Designing a minibinder for ribosome-binding factor A

The binder covers one face of a helix in ribosome-binding factor A from Corynebacterium urealyticum, along with the edge of some neighboring strands. This surface mixes nonpolar side chains with polar and charged ones. All structures and outcomes here are model predictions, and experiments could show something different.

Target sequence: MADNARAARMAKRIQQIVAVAIEREIKDPRLEYVTITDTRMTGDLHDASVFYTVRGASIDEEPDVPLAAAALESAKGQLRKIVGDQLSVRFTPTLSFVHDTVPEASAHMEKLLAEARAKDEAVRAQAAQAKPAGEANPYKERN

Starting binder, with 64 residues and three helices: SRVEEKIREIKRLIEEILEVTENPEIIEFLKKLYNIYSEIPPSFLSEEEPENFIRGLRELKRLQ

The two are predicted to dock like this:
């Protein structure tokens, strides 16, 4: 039986180690715009997938995802060594980096929902004003 | 499997909204979201993220 709780605890530990190492130990300016968002492990504890997002260098600049991916690949060996040193396990998991577009999509969904709710409120307000006096409730005014 | 079921529900909801919406911003977003959930292996997903999208898509469908 796979130990999902142990895999989850180790994945969280790896996530913290990698996030700190990128900020403090890897001296690669290409990683400045990378944020680690999640880490998942196989049940046998051999492989870790490290999820990340990338922001642009400025508000007007698109994220350079290929540059970030290249930087993570370049740092992979050093990051795995740092993970192994801090976990003190017999076999250090391999690391794979996965670009995570889910947070960007979540923010966009929230924006679209807010816009749809606002439109719905405007339509309901207009319909309430335009309702004919012929509603079943005789106390409703025509104005 | 449970994650796979949620991904199928996301795709179903996207298809349903695309049948009724005329808003080009919603259309482009839904096509992007469909591609995201087509590319990520289910074994690398928790249930929480897809469930959040299911709730949002159900509301978006209701609101058009």

The binder's second and third helices lie against the target helix, and the loop between them reaches the strands. Each trial modifies the current lead, which at first is the starting design.

Trial 1. What happens when the binder's loop takes Ile40 to Lys, Phe44 to Tyr, Leu45 to Phe and Ser46 to Thr? The Phe44 backbone hydrogen-bonds to target Arg40; the others make little or no contact.

Prediction: The design scores about level with the start, which remains the current lead. Tyr44 meets target Arg40, Phe51, Asp100 and Val102, Phe45 also reaches Val102, and Lys40 bonds to the target's His99 backbone. The binder shifts, and the added contacts bring no clear benefit.

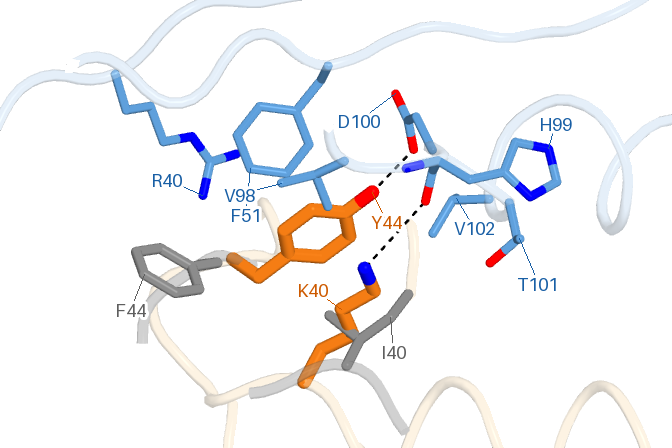
Phe44 to Tyr and Ile40 to Lys near target Arg40, Phe51 and His99, with old side chains gray, new ones orange and target residues blue. Throughout, dashed lines are the polar contacts of just the one model drawn; only those that persist from model to model count as bonds in the text.

Trial 2. How do Phe44 to Asn, Glu49 to Tyr, Phe53 to Asp and Leu63 to Tyr fare? In the third helix, Glu49 touches target Val102, Phe53 covers target Val102, Ala105, Ser106 and Met109, and Leu63 meets target Ala116, Arg117 and Asp120.

Prediction: They score far below the start, and the binder cannot be placed reliably. Putting charged Asp53 on a largely nonpolar patch is a plausible cause, though not an isolated one.

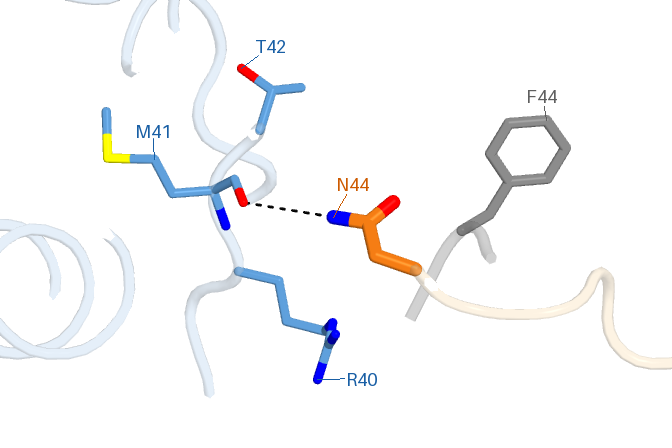
Phe44 to Asn near target Arg40, Met41 and Thr42, with the old binder overlaid on the new pose.

Trial 3. What about Lys32 to Arg, Phe44 to Tyr, Asn52 to Gly and Phe53 to Trp? Helical Lys32 and Asn52 have no lasting contacts, while Phe53 spans target Val102 to Met109.

Prediction: The modelled interaction gets weaker. Arg32 hydrogen-bonds to target His108, but neither Trp53 nor Glu49 holds target Val102. The larger ring may fit poorly, or glycine may loosen the helix.

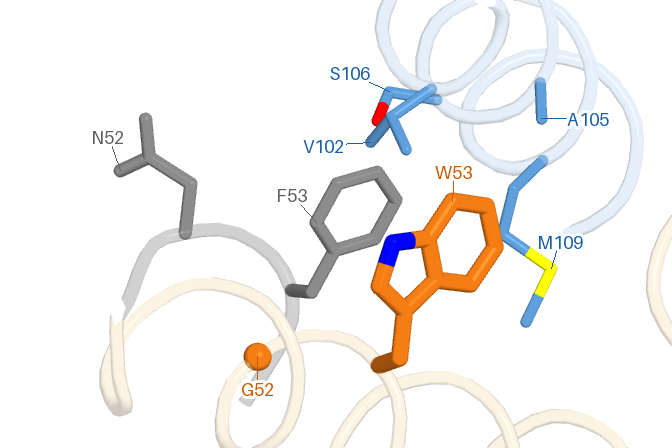
Phe53 to Trp and Asn52 to Gly beside target Val102, Ala105, Ser106 and Met109.

Trial 4. What follows from Leu33 to Phe, Leu45 to Glu, Gly56 to Leu and Leu63 to Tyr? The first three only graze the target, while Leu63 rests against target Ala116, Arg117 and Asp120.

Prediction: The set is computed to be unfavorable. Leu56 reaches target Ser106, Met109 and Glu110, and Tyr63 hydrogen-bonds to target Arg117. However, the binder moves, giving up contacts with target Thr101, Val102 and Lys111, perhaps to accommodate the extra bulk.

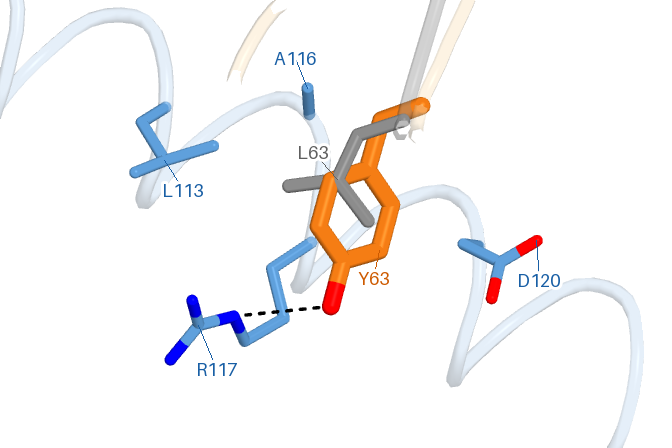
Leu63 to Tyr near target Leu113, Ala116, Arg117 and Asp120, with the old binder overlaid on the new pose.

Trial 5. What do Glu25 to His, Phe29 to Met and Leu45 to Gln do? In the second helix, Glu25 forms a salt bridge with target Lys111, and Phe29 lies against target Ala105, His108, Met109 and Leu112.

Prediction: Predicted affinity is far lower, with no dependable bound arrangement. Losing the broad Phe29 ring may be responsible, although the other substitutions could contribute.

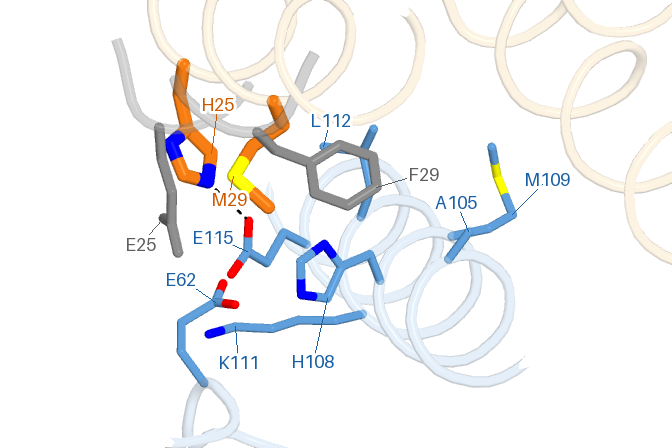
Phe29 to Met and Glu25 to His near target His108, Met109, Lys111 and Leu112.

Trial 6. How does the binder respond to Ile36 to Met, Ser43 to Asp and Leu45 to Phe? Ile36, in the second helix, touches target Thr101. In the loop, Ser43 has no stable partner and Leu45 brushes target Arg40.

Prediction: This design scores above the start and becomes the current lead. Met36 touches target Thr101 and Val102, Phe45 joins it on Val102, and the Asp43 backbone bonds to target Arg40. Fuller burial of the nonpolar valine may explain the gain.

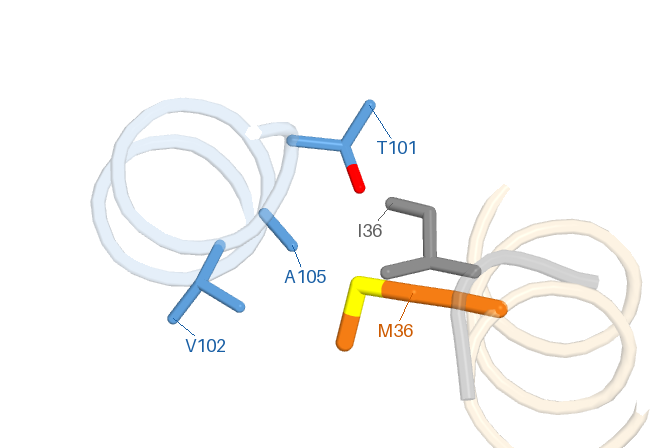
Ile36 to Met beside target Thr101, Val102 and Ala105.

Trial 7. Where do Ile40 to Gln, Phe44 to Tyr, Glu49 to Gln and Pro50 to Ala take this design? Ile40 grazes target Thr101, Phe44 meets target Arg40 and Phe51, Glu49 touches target Val102, and Pro50 has no partner.

Prediction: The modelled interaction gets stronger, and all four are carried forward. Tyr44 lies on target Phe51 and Val98 and hydrogen-bonds to target His99 and Thr101. Its hydroxyl offers bonding that phenylalanine lacks, but the same substitution appears in trials 1 and 3 without a gain, so its surroundings probably matter.

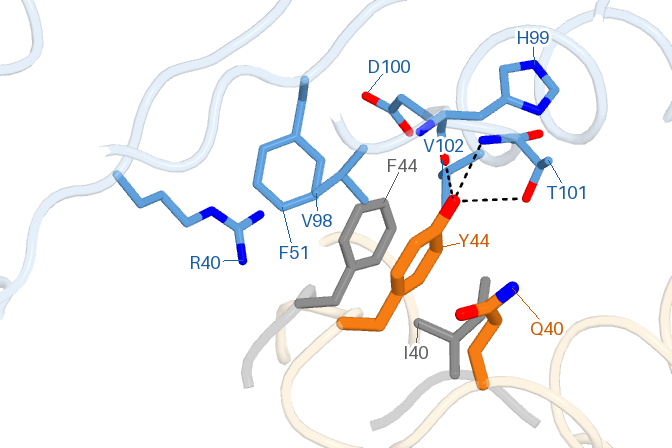
Phe44 to Tyr and Ile40 to Gln near target Phe51, Val98, His99 and Thr101.

Trial 8. What comes of Arg2 to Tyr, Val3 to Leu, Tyr44 to Met and Gln49 to Lys? Arg2 and Val3 sit outside the interface, Tyr44 bonds to target His99 and Thr101, and Gln49 touches target Val102.

Prediction: The calculation disfavors them. Met44 still contacts target Phe51 and Val98, and Lys49 keeps target Val102, but the tyrosine's hydrogen bonds disappear, a likely source of the loss.

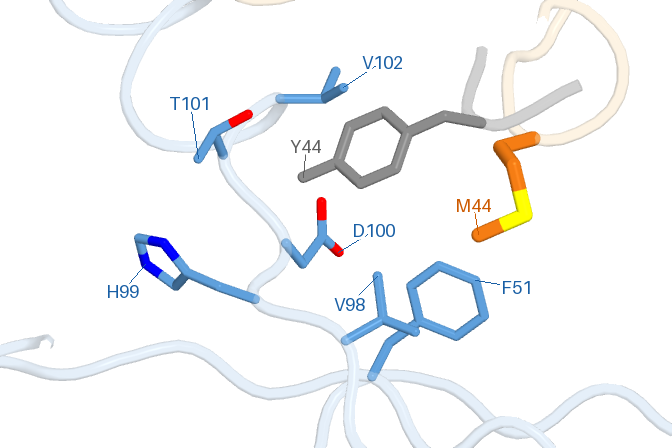
Tyr44 to Met near target Phe51, Val98, His99 and Thr101.

Trial 9. How about Phe29 to Tyr, Gln49 to Val, Glu59 to Asp and Gln64 to Leu? Phe29 spans target Ala105 to Leu112, Gln49 meets target Val102, and Glu59 touches target Leu113 and pairs with target Arg117. Terminal Gln64 is free.

Prediction: Predicted affinity is lower. Tyr29 keeps its packing and Asp59 its salt bridge, but Asp59 leaves target Leu113, Val49 hardly reaches target Val102, and Tyr44 loses its hydrogen bonds. These losses may outweigh new contacts made by binder Glu25.

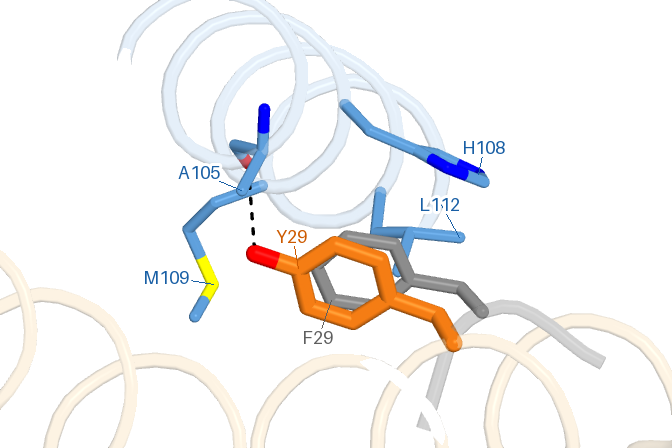
Phe29 to Tyr against target Ala105, His108, Met109 and Leu112.

Trial 10. What is the effect of Ile17 to Thr in the first helix, Ser46 to Thr in the loop and Asn52 to Ala in the third helix? None of the old residues touches the target consistently.

Prediction: The set is favored by the calculation and gives the new current lead. Thr46 brushes target Arg40, Ala52 brushes target Met109, and Leu60 gains target Leu112. These modest contacts explain little; alanine may help by steadying its helix.

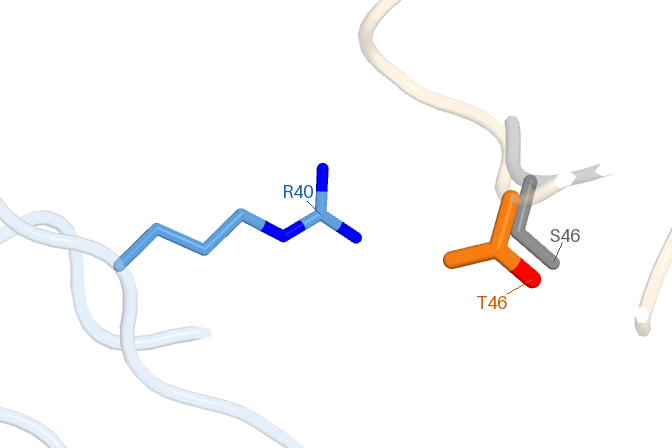
Ser46 to Thr beside target Arg40.

Trial 11. What happens with Val3 to Leu, Glu5 to Arg, Lys11 to Arg and Ile14 to Thr? All lie in the first helix, without lasting target contacts.

Prediction: Predicted affinity is essentially unchanged, and the current lead stays. The new side chains also remain off the interface, which probably explains the tolerance.

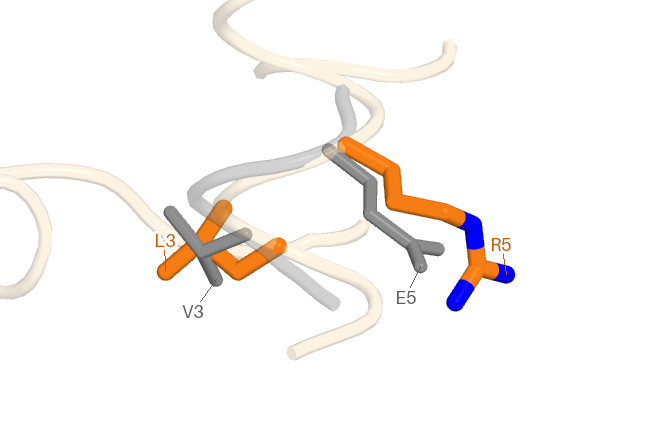
Val3 to Leu and Glu5 to Arg, with no target residue near enough to draw.

Trial 12. How do Ile26 to Trp, Phe29 to Gln and Phe53 to Gly compare? Ile26 touches target Leu112 from the second helix, and both phenylalanines contact target Ala105 and Met109.

Prediction: The design scores far below the current lead. Trp26 spreads over target Leu112, Glu115 and Ala116, and Gln29 bonds to target His108, but Gly53 makes almost no contact and the binder shifts. Removing both rings probably strips away the central packing.

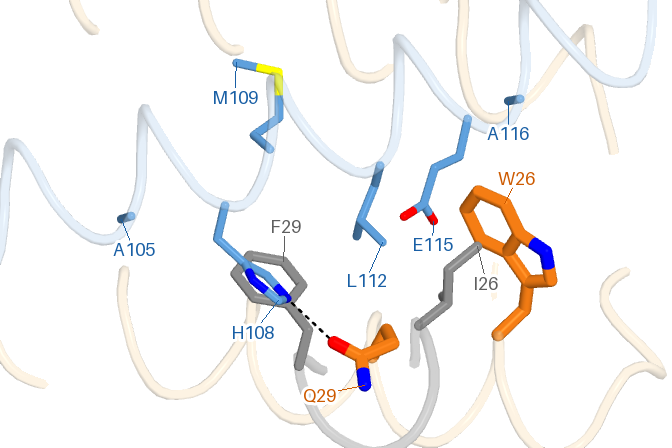
Phe29 to Gln and Ile26 to Trp near target His108, Leu112, Glu115 and Ala116.

Trial 13. What results from Phe29 to His, Met36 to Ile and Phe45 to Gln? Phe29 covers target Ala105, His108, Met109 and Leu112, while Met36 and Phe45 share target Val102.

Prediction: The modelled interaction gets much weaker. His29 bonds to target His108 but leaves target Ala105 and Met109, Ile36 misses target Val102, and the loop loses its bonds to target Arg40. Reduced nonpolar coverage is a likely reason.

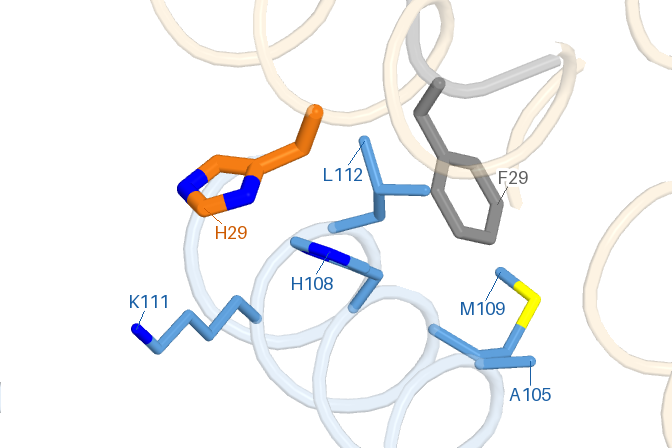
Phe29 to His near target Ala105, His108, Met109, Lys111 and Leu112.

Trial 14. What do Asn23 to Trp, Thr46 to Gln, Glu59 to Trp and Leu63 to Tyr bring? Loop residues Asn23 and Thr46 make little or no contact, whereas Glu59 and Leu63 both engage target Arg117.

Prediction: They are computed to be strongly unfavorable. Trp23 reaches target Glu115, Ala116 and Lys119, and Tyr63 bonds to target Arg117. Yet Trp59 cannot form the salt bridge, and Phe29 and Met36 lose target Ala105. Bulk at this end may disturb the fit farther along.

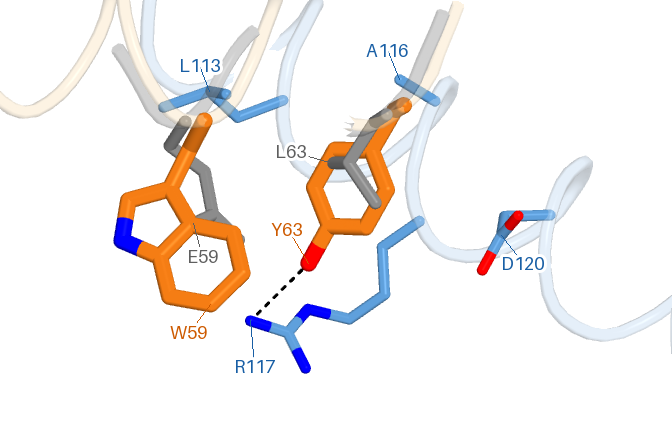
Leu63 to Tyr and Glu59 to Trp near target Leu113, Ala116, Arg117 and Asp120.

Trial 15. How do Lys31 to Asn, Asp43 to Ser and Tyr44 to Met fare? Lys31 is off the interface, and Asp43 and Tyr44 bond through their backbones to target Arg40. Tyr44 also engages target Phe51, Val98, His99, Thr101 and Val102.

Prediction: The variant scores below the current lead. Both bonds to target Arg40 survive, but Met44 keeps none of the tyrosine's other contacts. As in trial 8, methionine seems a poor stand-in for a ring bearing a hydroxyl.

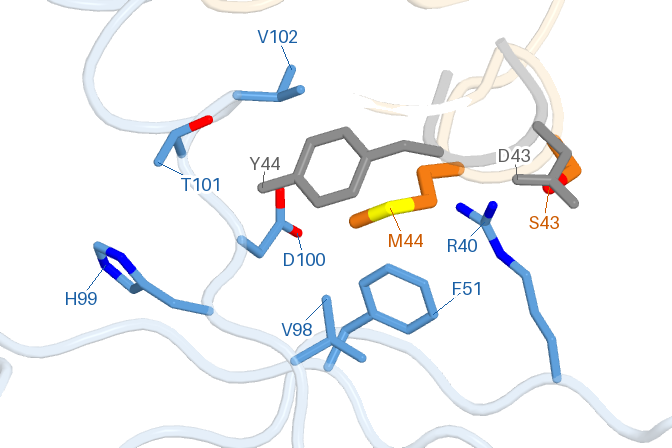
Tyr44 to Met and Asp43 to Ser near target Arg40, Phe51, Val98 and Thr101.

Trial 16. What about Phe29 to Ile, Met36 to His and Gln49 to Phe? Phe29 and Met36 share target Ala105, and Met36 and Gln49 share target Val102.

Prediction: The calculation strongly disfavors them and finds no trustworthy placement. With no contacts to inspect, one can only suspect the missing ring at binder position 29 or the more polar side chain at 36.

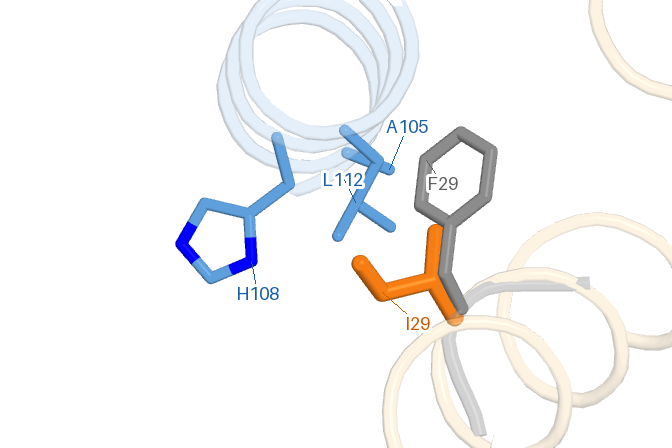
Phe29 to Ile near target Ala105, His108 and Leu112, with the old binder overlaid on the new pose.

Trial 17. What follows from Asn35 to Lys, Tyr37 to Phe and Gln49 to Lys? The first two, in the second helix, lack steady partners, and Gln49 touches target Val102.

Prediction: The modelled interaction is about as strong as before, so the current lead is kept. Lys49 still meets target Val102, suggesting that its long carbon chain can serve as glutamine's does. Binder Phe53 and Leu60 lose some packing at no evident cost.

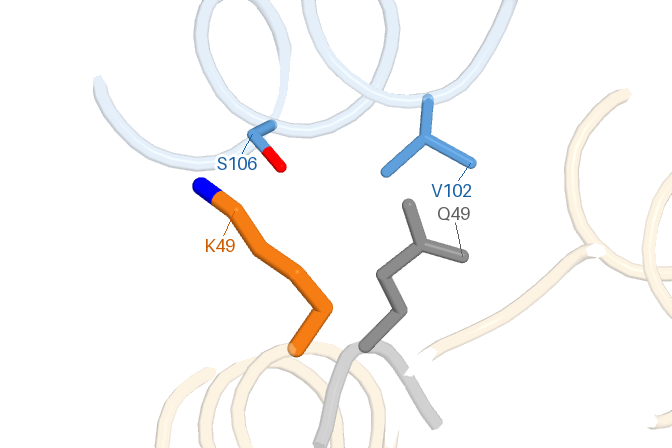
Gln49 to Lys beside target Val102 and Ser106.

Trial 18. How does the binder respond to Met36 to Tyr, Leu63 to Met and Gln64 to Met? Met36 sits on target Thr101, Val102 and Ala105, Leu63 meets target Ala116, Arg117 and Asp120, and Gln64 skims target Ala116.

Prediction: Predicted affinity is much lower, and the binder's position becomes uncertain. A rigid tyrosine may not fit where flexible Met36 does, though its effect cannot be separated from the others.

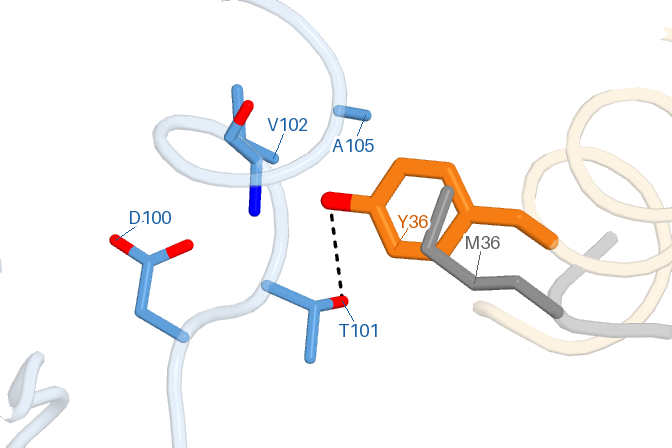
Met36 to Tyr near target Asp100, Thr101, Val102 and Ala105.

The best design is that of trial 10, which also carries the substitutions of trials 6 and 7. It scores far above the start, and its interface is predicted with moderate confidence.

Final sequence: SRVEEKIREIKRLIEETLEVTENPEIIEFLKKLYNMYSEQPPDYFTEEQAEAFIRGLRELKRLQ

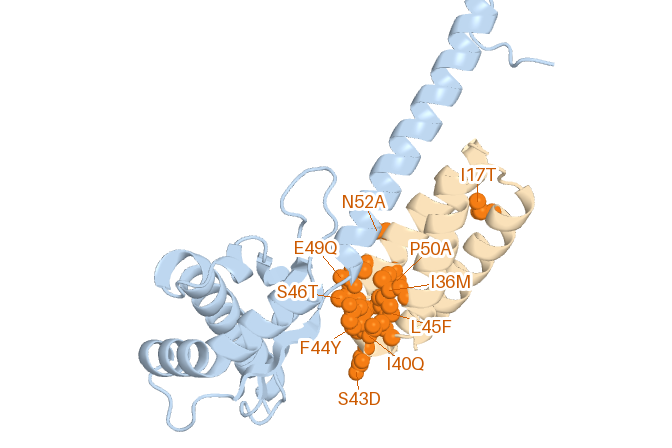
The whole final complex, with the target pale blue, the binder pale orange and side chains that differ from the start as orange spheres.

Because substitutions come in groups, the preferences at single positions are inferences. The predictions favor phenylalanines at binder positions 29 and 53, covering target Ala105 and Met109, with Ile26, Leu57, Leu60 and Leu63 extending the nonpolar strip and Glu59 pairing with target Arg117. Around target Val102, they favor flexible Met36, aromatic Phe45 and a long side chain such as Gln or Lys at 49. In that setting, binder Tyr44 supplies both a ring for target Phe51 and Val98 and hydrogen bonds to target His99 and Thr101, while the loop backbone holds target Arg40.

The predictions disfavor designs that replace either central phenylalanine, put methionine at binder position 44, or bring aromatic bulk to 36, 59 or 63. Changes away from the interface are often tolerated, but new contacts at its rim do not appear to repay lost packing at its center.